# Nanobody variants against an Hpt domain-containing protein from Pannonibacter

## The binding surface

The surface that the nanobody covers on its target, an Hpt domain-containing protein from Pannonibacter, consists of helical segments and a short loop. It presents a mixture of hydrophobic, polar and acidic side chains.

Target sequence: MALAADEEAAFDRDRYGPTPPVRRAQLAEATFGNRDLEQEVLRLFLTQSQTLVCRLGDVEAAPERADLVHTLKGSARAIGADRLAGVCETVEAELRAGEAPAMLTLVSLVEEAQDYIRRVLLA

Starting nanobody: EVQLVESGGGLVQPGRSLTLSCAASGFTGIPLPMGWYRQAPGKQRELVAAIYKESTRYADSVKGRFTISRDNAKNSIYLQMNSLRPEDTALYYCAAKQSPFGPTYWGQGTQVTVSS

This is the structural model for those sequences.
């Protein structure tokens, strides 16, 4: 029983090193340690991140795209996806400044986080 | 305006009981997890009990003695504290989240002192 959390931490280190796409300790803090809620939050992130990325592909206006990225940034921070949140902050600033946004990097990190989450939910 | 208001703290003798209450207001809908944390002087704040839907969680040090419950109609949670010990002495805080991606909201705290 007590070893399940230790086994999850060891699994993350073996596959992703010390900085996995989602920091599980932050997720646990954000959910008051409730395992059922952790799974619900991860499933919600999968749905919302996919919706936001699809919307980013459909929207042309930079201010509207920046708002979508801003929302994704907040969701990423909430689950401890710190690398994704950092790129979201950069892309949001680029969009609002009229600069070429690092959109491919953002989408790649979303996919990385989604793949990680899917594996966590299957285990 | 989101508010969490704790009540029910006080001074009690070891072995006695107290019930803490936390009323939530200003939330859009039912808050996601709600819970009780406590902080004794010189120590870090620690989770005491949490509730989400029908799921509950307790710190090992209070399991079997404390019970968390929720009244969704009143947007309130309660902490029944039985068999109180001097080491339960702390400032008890209510905590809640409005959304899975939002911040944690905290109450002002209610003092529980267990002393002879």
């Amino acid at each position: 029983m007590a070893l399940a959390a230790d086994e999850e931490a060891a699994f993350d280190r073996d596959r992703y090193g010390p900085t996995p796409p989602v920091r599980r300790a932050q997720l646990a803090e954000a959910t008051f340690g409730n395992r059922d809620l952790e799974q619900e939050v991860l499933r919600l992130f999968l749905t919302q991140s996919q919706t936001l990325v699809c919307r980013l592909g459909d929207v042309e206006a930079a201010p509207e795209r920046a708002d979508l990225v801003h929302t994704l940034k907040g969701s990423a921070r909430a689950i401890g996806a710190d690398r994704l949140a950092g790129v979201c902050e950069t892309v949001e600033a680029e969009l609002r400044a009229g600069e070429a946004p690092a959109m491919l990097t953002l989408v790649s990190l979303v996919e990385e986080a989604q793949d990680y989450i899917r594996r966590v939910l299957l285990a | 305006e989101v508010q969490l208001v704790e009540s029910g703290g006080g001074l009690v003798q070891p072995g006695r009981s107290l019930t803490l209450s936390c009323a939530a207001s200003g939330f859009t809908g039912i808050p996601l997890p709600m819970g009780w944390y406590r902080q004794a002087p010189g120590k870090q704040r620690e989770l005491v009990a949490a509730i989400y839907k029908e799921s509950t969680r307790y710190a090992d040090s209070v399991k079997g003695r404390f019970t968390i419950s929720r009244d969704n109609a009143k947007n309130s949670i309660y902490l029944q504290m039985n068999s109180l010990r001097p080491e339960d002495t702390a400032l008890y805080y209510c905590a809640a989240k409005q959304s899975p991606f939002g911040p944690t909201y905290w109450g002002q705290g209610t003092q529980v002192t267990v002393s002879s």

Residues are numbered sequentially along each chain, without an antibody numbering scheme. The target's loop comprises Phe32, Gly33 and Asn34. The helix that follows contributes residues from Asp36 to Gln48, and another helical segment adds Ser75, Ala78 and Ile79.

All structures and binding outcomes here are predictions, and none comes from measurement. Each trial changes the binder and is compared with the parent sequence, meaning the best design up to that point.

## CDR2 and CDR3

In trial 1, S55N leaves predicted binding about the same. Ser55 of CDR2 hydrogen-bonds to the target's Asn34, whereas the asparagine bonds to the target's Asp36. One polar contact appears to compensate for the other, and the parent sequence keeps its serine.

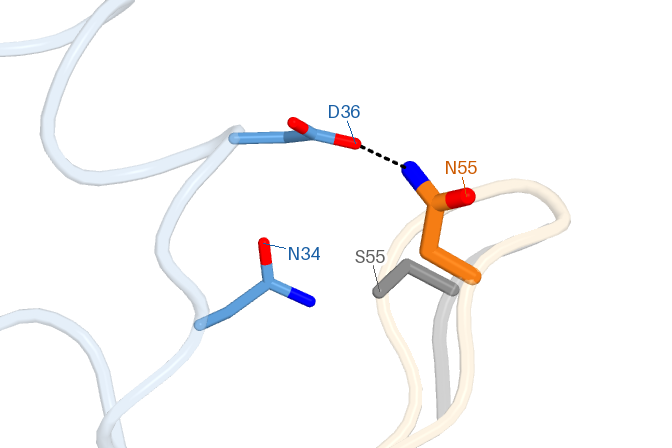
S55N beside target Asn34 and Asp36, with the old side chain in gray, the new one in orange and target residues in blue. Only one of the repeated predictions is pictured each time, with dashes for its possible hydrogen bonds; the description keeps to bonds found in a majority of the models.

Trial 2, A95L, scores below the parent sequence. Ala95 of CDR3 lies against the target's Phe32, and leucine may be too large for that space. The variant has no reliably predicted binding arrangement, so crowding is only an inference. Alanine stays.

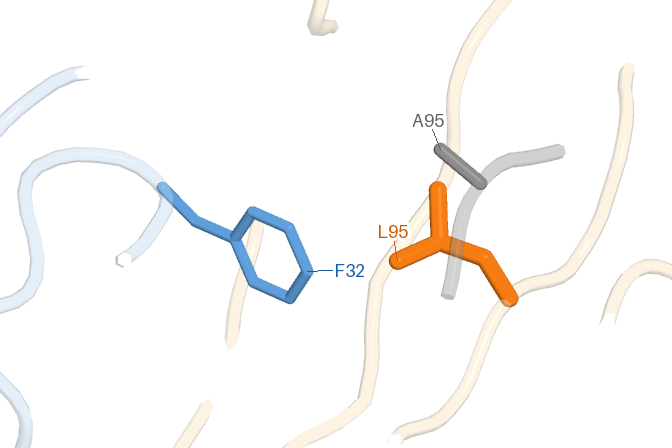
A95L shown with target Phe32.

Predicted binding is weaker with R57Y/F101R in trial 3. In the parent sequence, Arg57 of CDR2 hydrogen-bonds to the backbone of target Gly33, while Phe101 of CDR3 rests among target Val41, Leu44, Phe45, Gln48, Ser75 and Ala78. Burying a charge in that largely nonpolar patch is probably costly, but the variant cannot be placed with confidence and the two effects cannot be separated. Neither change is retained.

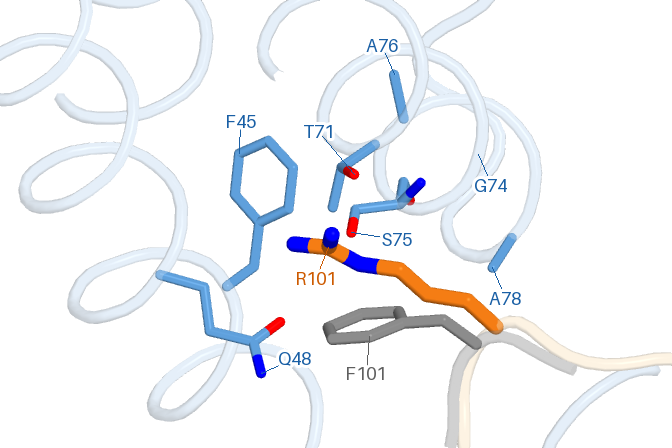
F101R, with the variant overlaid on the earlier design's pose, near target Phe45, Gln48, Ser75 and Ala78.

## Around the target's Phe32 loop

P33V, in trial 4, is expected to enhance affinity. Like the proline, this CDR1 valine contacts target Phe32 and Leu37. Elsewhere, binder Leu32 now meets target Leu37 and binder Tyr52 meets target Asp36, while the salt bridge from binder Lys53 to target Glu40 is lost. Removing proline's backbone constraint may let the loops settle more favorably. The change is carried forward.

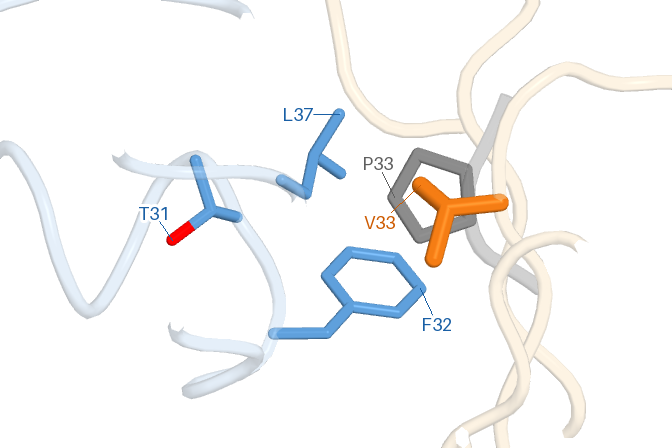
P33V with target Thr31, Phe32 and Leu37.

Trial 5 introduces T104I and scores above the parent sequence. Either residue at this CDR3 position touches target Phe32, but isoleucine offers the ring a larger, wholly nonpolar surface, which may explain the gain. Binder Lys97 also trades its packing against target Ala30 for a hydrogen bond to that residue's backbone. Ile104 joins the parent sequence.

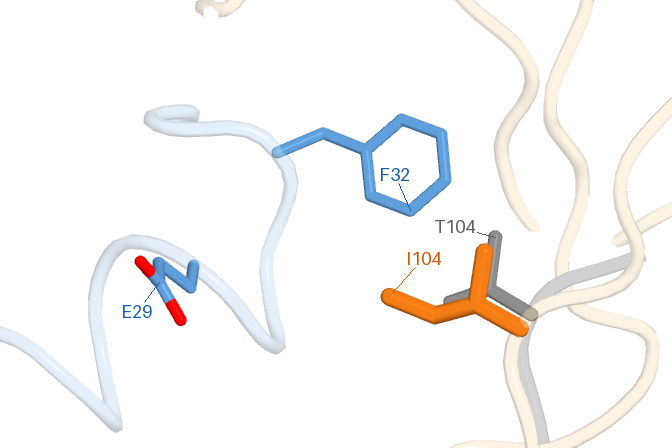
T104I with target Glu29 and Phe32.

With A50W/R57T in trial 6, predicted binding is much weaker. Ala50 of CDR2 sits against target Phe32, where tryptophan plausibly lacks room, and threonine may not reach target Gly33 as the binder's Arg57 does. No dependable complex is predicted, and neither change can be blamed individually. Both are dropped.

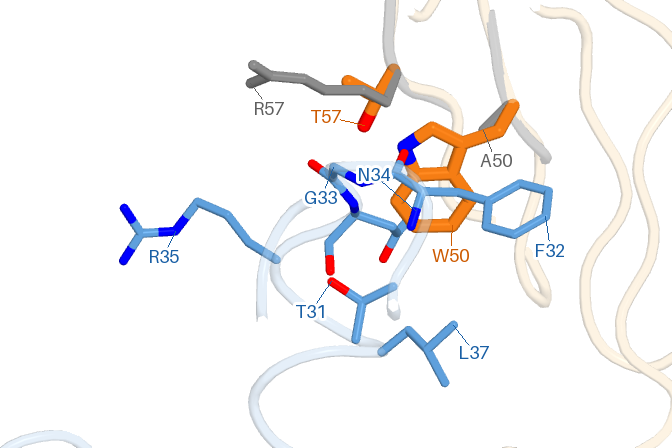
A50W/R57T, with the variant overlaid on the earlier design's pose, beside target Phe32, Gly33, Asn34 and their neighbors.

Trial 7 combines V33I/R57N, and predicted binding is stronger. Ile33 preserves the CDR1 contacts with target Phe32 and Leu37. Where binder Arg57 engages only target Gly33, Asn57 hydrogen-bonds to the backbones of target Phe32 and Gly33, and both bonds to and rests against target Asn34. Binder Ser55 gains a backbone hydrogen bond with that same Asn34 and closer contact with target Asp36. The short amide seems well matched to the loop, although this trial cannot divide the credit. Both changes are kept.

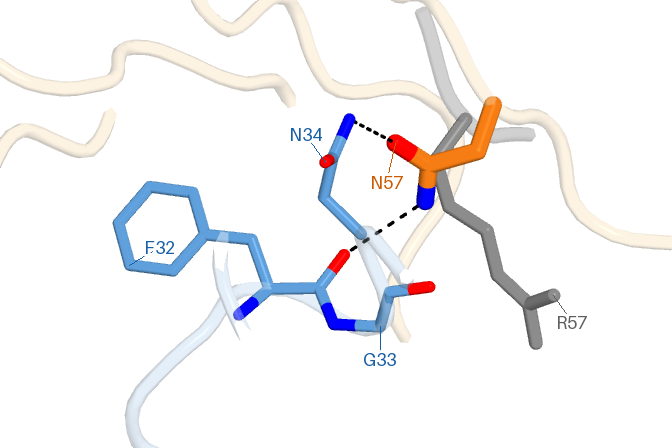
R57N with target Phe32, Gly33 and Asn34.

## CDR1 and CDR2 side chains

I30D, in trial 8, scores about level with the parent sequence. Neither side chain at this CDR1 position makes a persistent contact with the target, which probably explains why so large a chemical difference matters so little. Isoleucine remains.

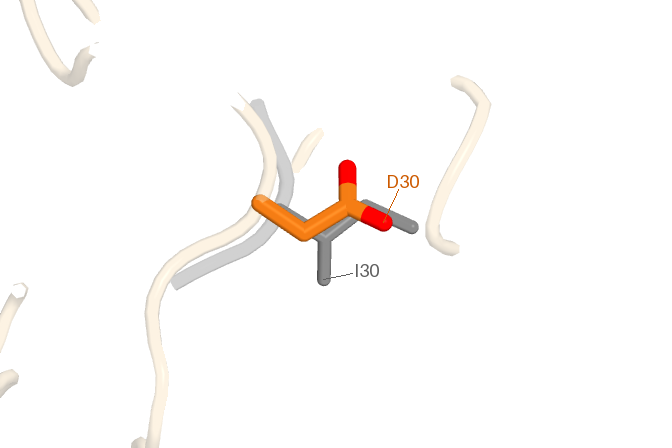
I30D, with no target residue near enough to be drawn.

In trial 9, M34Y/S55D is expected to reduce affinity. Position 34 of CDR1 only grazes target Phe32, before and after. Binder Ser55 hydrogen-bonds to target Asn34 and Asp36, whereas aspartate keeps a bond to the former but brings a negative charge close to the latter. Repulsion is a reasonable explanation, though an effect of the tyrosine cannot be excluded. The pair is not adopted.

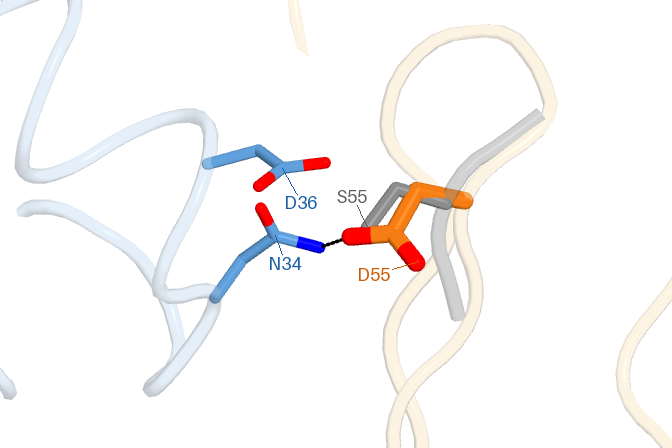
S55D with target Asn34 and Asp36.

## CDR3 on the helical face

Predicted binding is essentially unchanged by P100Q in trial 10. Pro100 of CDR3 leans on target Leu44. Glutamine maintains that contact, reaches target Val41 and hydrogen-bonds to target Glu40. The added contacts bring no clear benefit, perhaps because ordering a flexible, polar side chain has its own cost. The parent sequence retains proline.

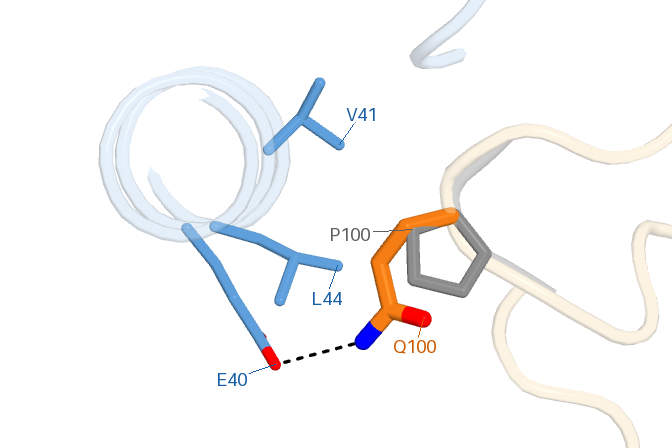
P100Q with target Glu40, Val41 and Leu44.

Trial 11, F101I, scores far below the parent sequence. The binder's Phe101 spans target Val41, Leu44, Phe45, Gln48, Ser75, Ala78 and Ile79, of which isoleucine reaches only Ala78. Hydrophobicity alone thus seems insufficient, and the length and flat face of the ring are probably what bridge the helices. Phenylalanine is kept.

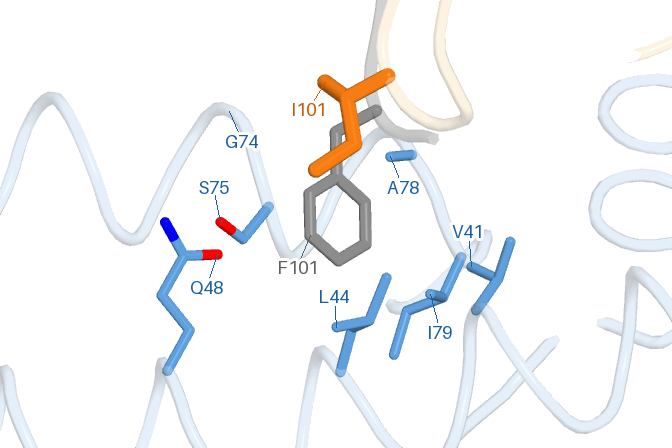
F101I among target residues including Val41, Leu44, Gln48, Ser75, Ala78 and Ile79.

## The target loop and its adjoining helix

I33L, in trial 12, is expected to reduce affinity sharply. The CDR1 leucine still meets target Phe32 and Leu37 and even adds target Thr31, so lost contacts do not explain the result. Valine and isoleucine both branch at the β-carbon, next to the backbone, and that shape may fit better than leucine's more distant branch. Ile33 stays.

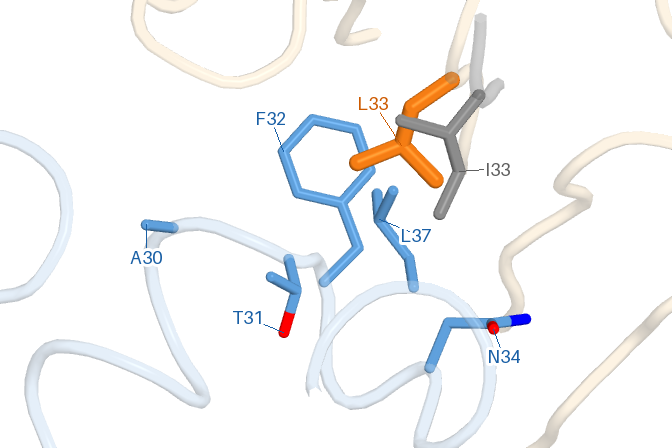
I33L with target Ala30, Thr31, Phe32, Asn34 and Leu37.

For Y52W/I104L in trial 13, predicted binding is far weaker. Tyr52 of CDR2 lies along target Asn34, Asp36 and Leu37, while tryptophan gives up Asn34 and touches target Glu40 instead. In CDR3, Leu104 contacts target Phe32 as isoleucine does. The bulkier ring, the altered branching or both could be responsible, and neither change is carried forward.

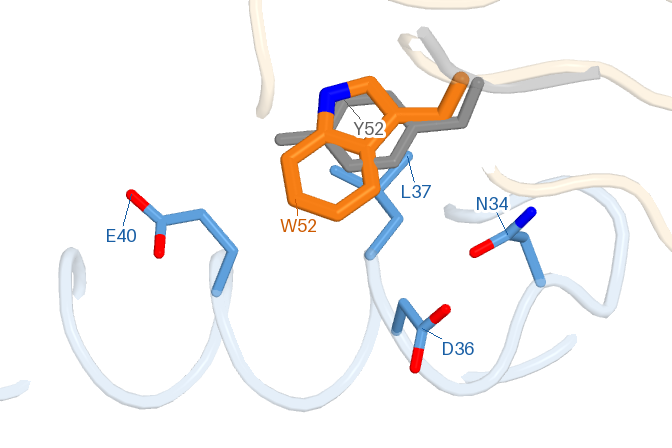
Y52W with target Asn34, Asp36, Leu37 and Glu40.

Trial 14 makes the single change N57W and scores far below the parent sequence. Tryptophan rests on target Gly33 but forms none of the asparagine's hydrogen bonds to the loop. Binder Ser55 also loses its backbone bond with target Asn34 and its hold on target Asp36. Binder Tyr52 and Lys53 gain interactions with target Glu40, apparently without compensating, and the change is discarded.

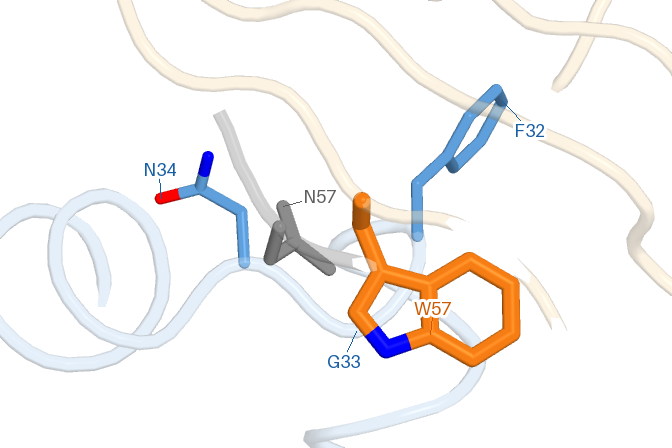
N57W with target Phe32, Gly33 and Asn34.

In trial 15, M34L has no appreciable effect on predicted binding. Methionine and leucine alike make only marginal contact with target Phe32 from this CDR1 position, so a similarly sized hydrophobic residue probably disturbs little. Methionine remains in the parent sequence.

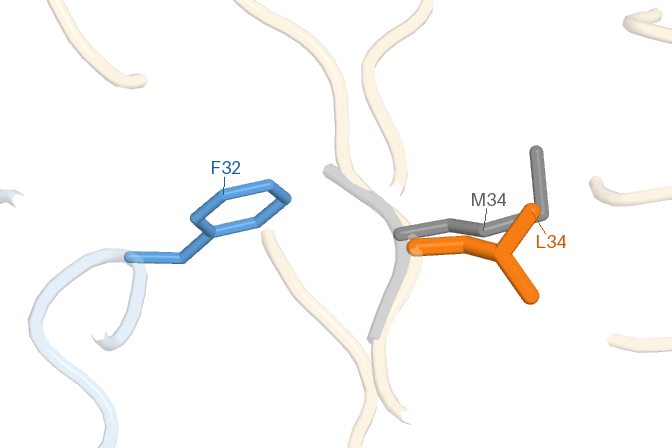
M34L shown with target Phe32.

N57Y, in trial 16, is expected to reduce affinity greatly. Like tryptophan, tyrosine lies against target Gly33 without the asparagine's hydrogen bonds. Binder Tyr52 gains a bond to target Glu40 but leaves target Asp36, and binder Ser55 loses its backbone bond with target Asn34. Both aromatic variants suggest that a large ring cannot replace compact polar contacts here. Asn57 is retained.

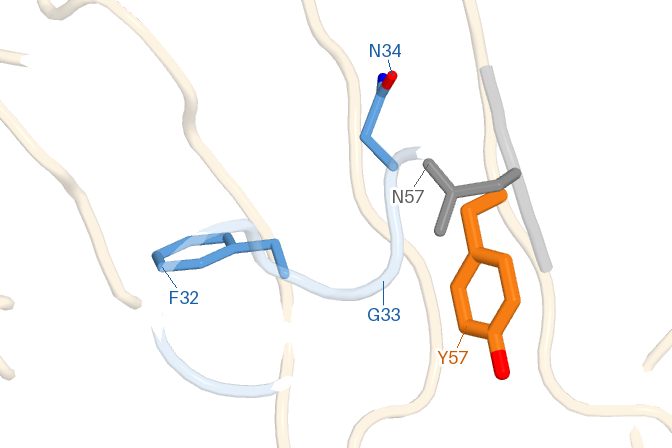
N57Y with target Phe32, Gly33 and Asn34.

## The interface as a whole

The best design overall is the variant from trial 7. It differs from the starting nanobody by P33I/R57N/T104I and scores far above it, with a confidently predicted interface.

Final sequence: EVQLVESGGGLVQPGRSLTLSCAASGFTGIPLIMGWYRQAPGKQRELVAAIYKESTNYADSVKGRFTISRDNAKNSIYLQMNSLRPEDTALYYCAAKQSPFGPIYWGQGTQVTVSS

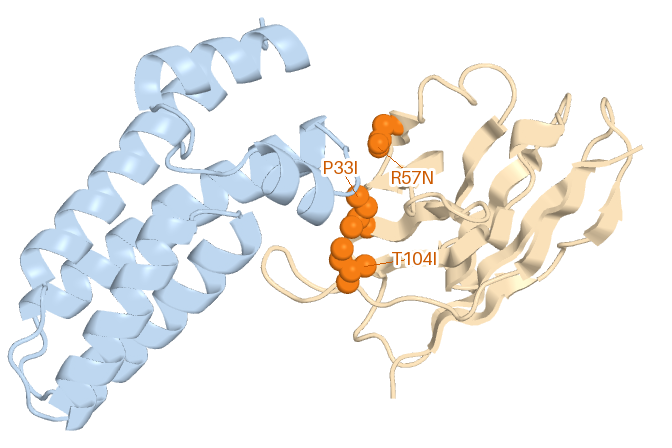
The whole final complex, with the target in pale blue, the binder in pale orange and the side chains that differ from the start as orange spheres.

The predictions favor a binder that surrounds the target's Phe32 with closely fitting side chains. Binder Ile33, Ala50, Ala95, Lys97 and Ile104 do this together with framework residues Tyr37 and Leu47. Nonpolar, β-branched residues are preferred at binder positions 33 and 104. Alanine appears suitable at 95 and probably at 50, although the latter is changed only as part of a pair.

Along the rest of the target loop, the predictions favor short, neutral hydrogen-bonding side chains, namely binder Asn57 and Ser55, with Tyr52 alongside. On the helical face they favor the aromatic ring of binder Phe101. Binder positions 30 and 100 tolerate the changes tried, as do 34 with leucine and, in the starting design, 55 with asparagine.

The changes to avoid are aromatic residues at binder position 57, leucine at 33 or 95, and isoleucine at 101. Paired changes argue less firmly against tryptophan at 50 or 52, leucine at 104, a positive charge at 101 and a negative charge beside the target's Asp36. Contacts with the target's Glu40 appear dispensable and are not predicted to make up for lost hydrogen bonds to the loop.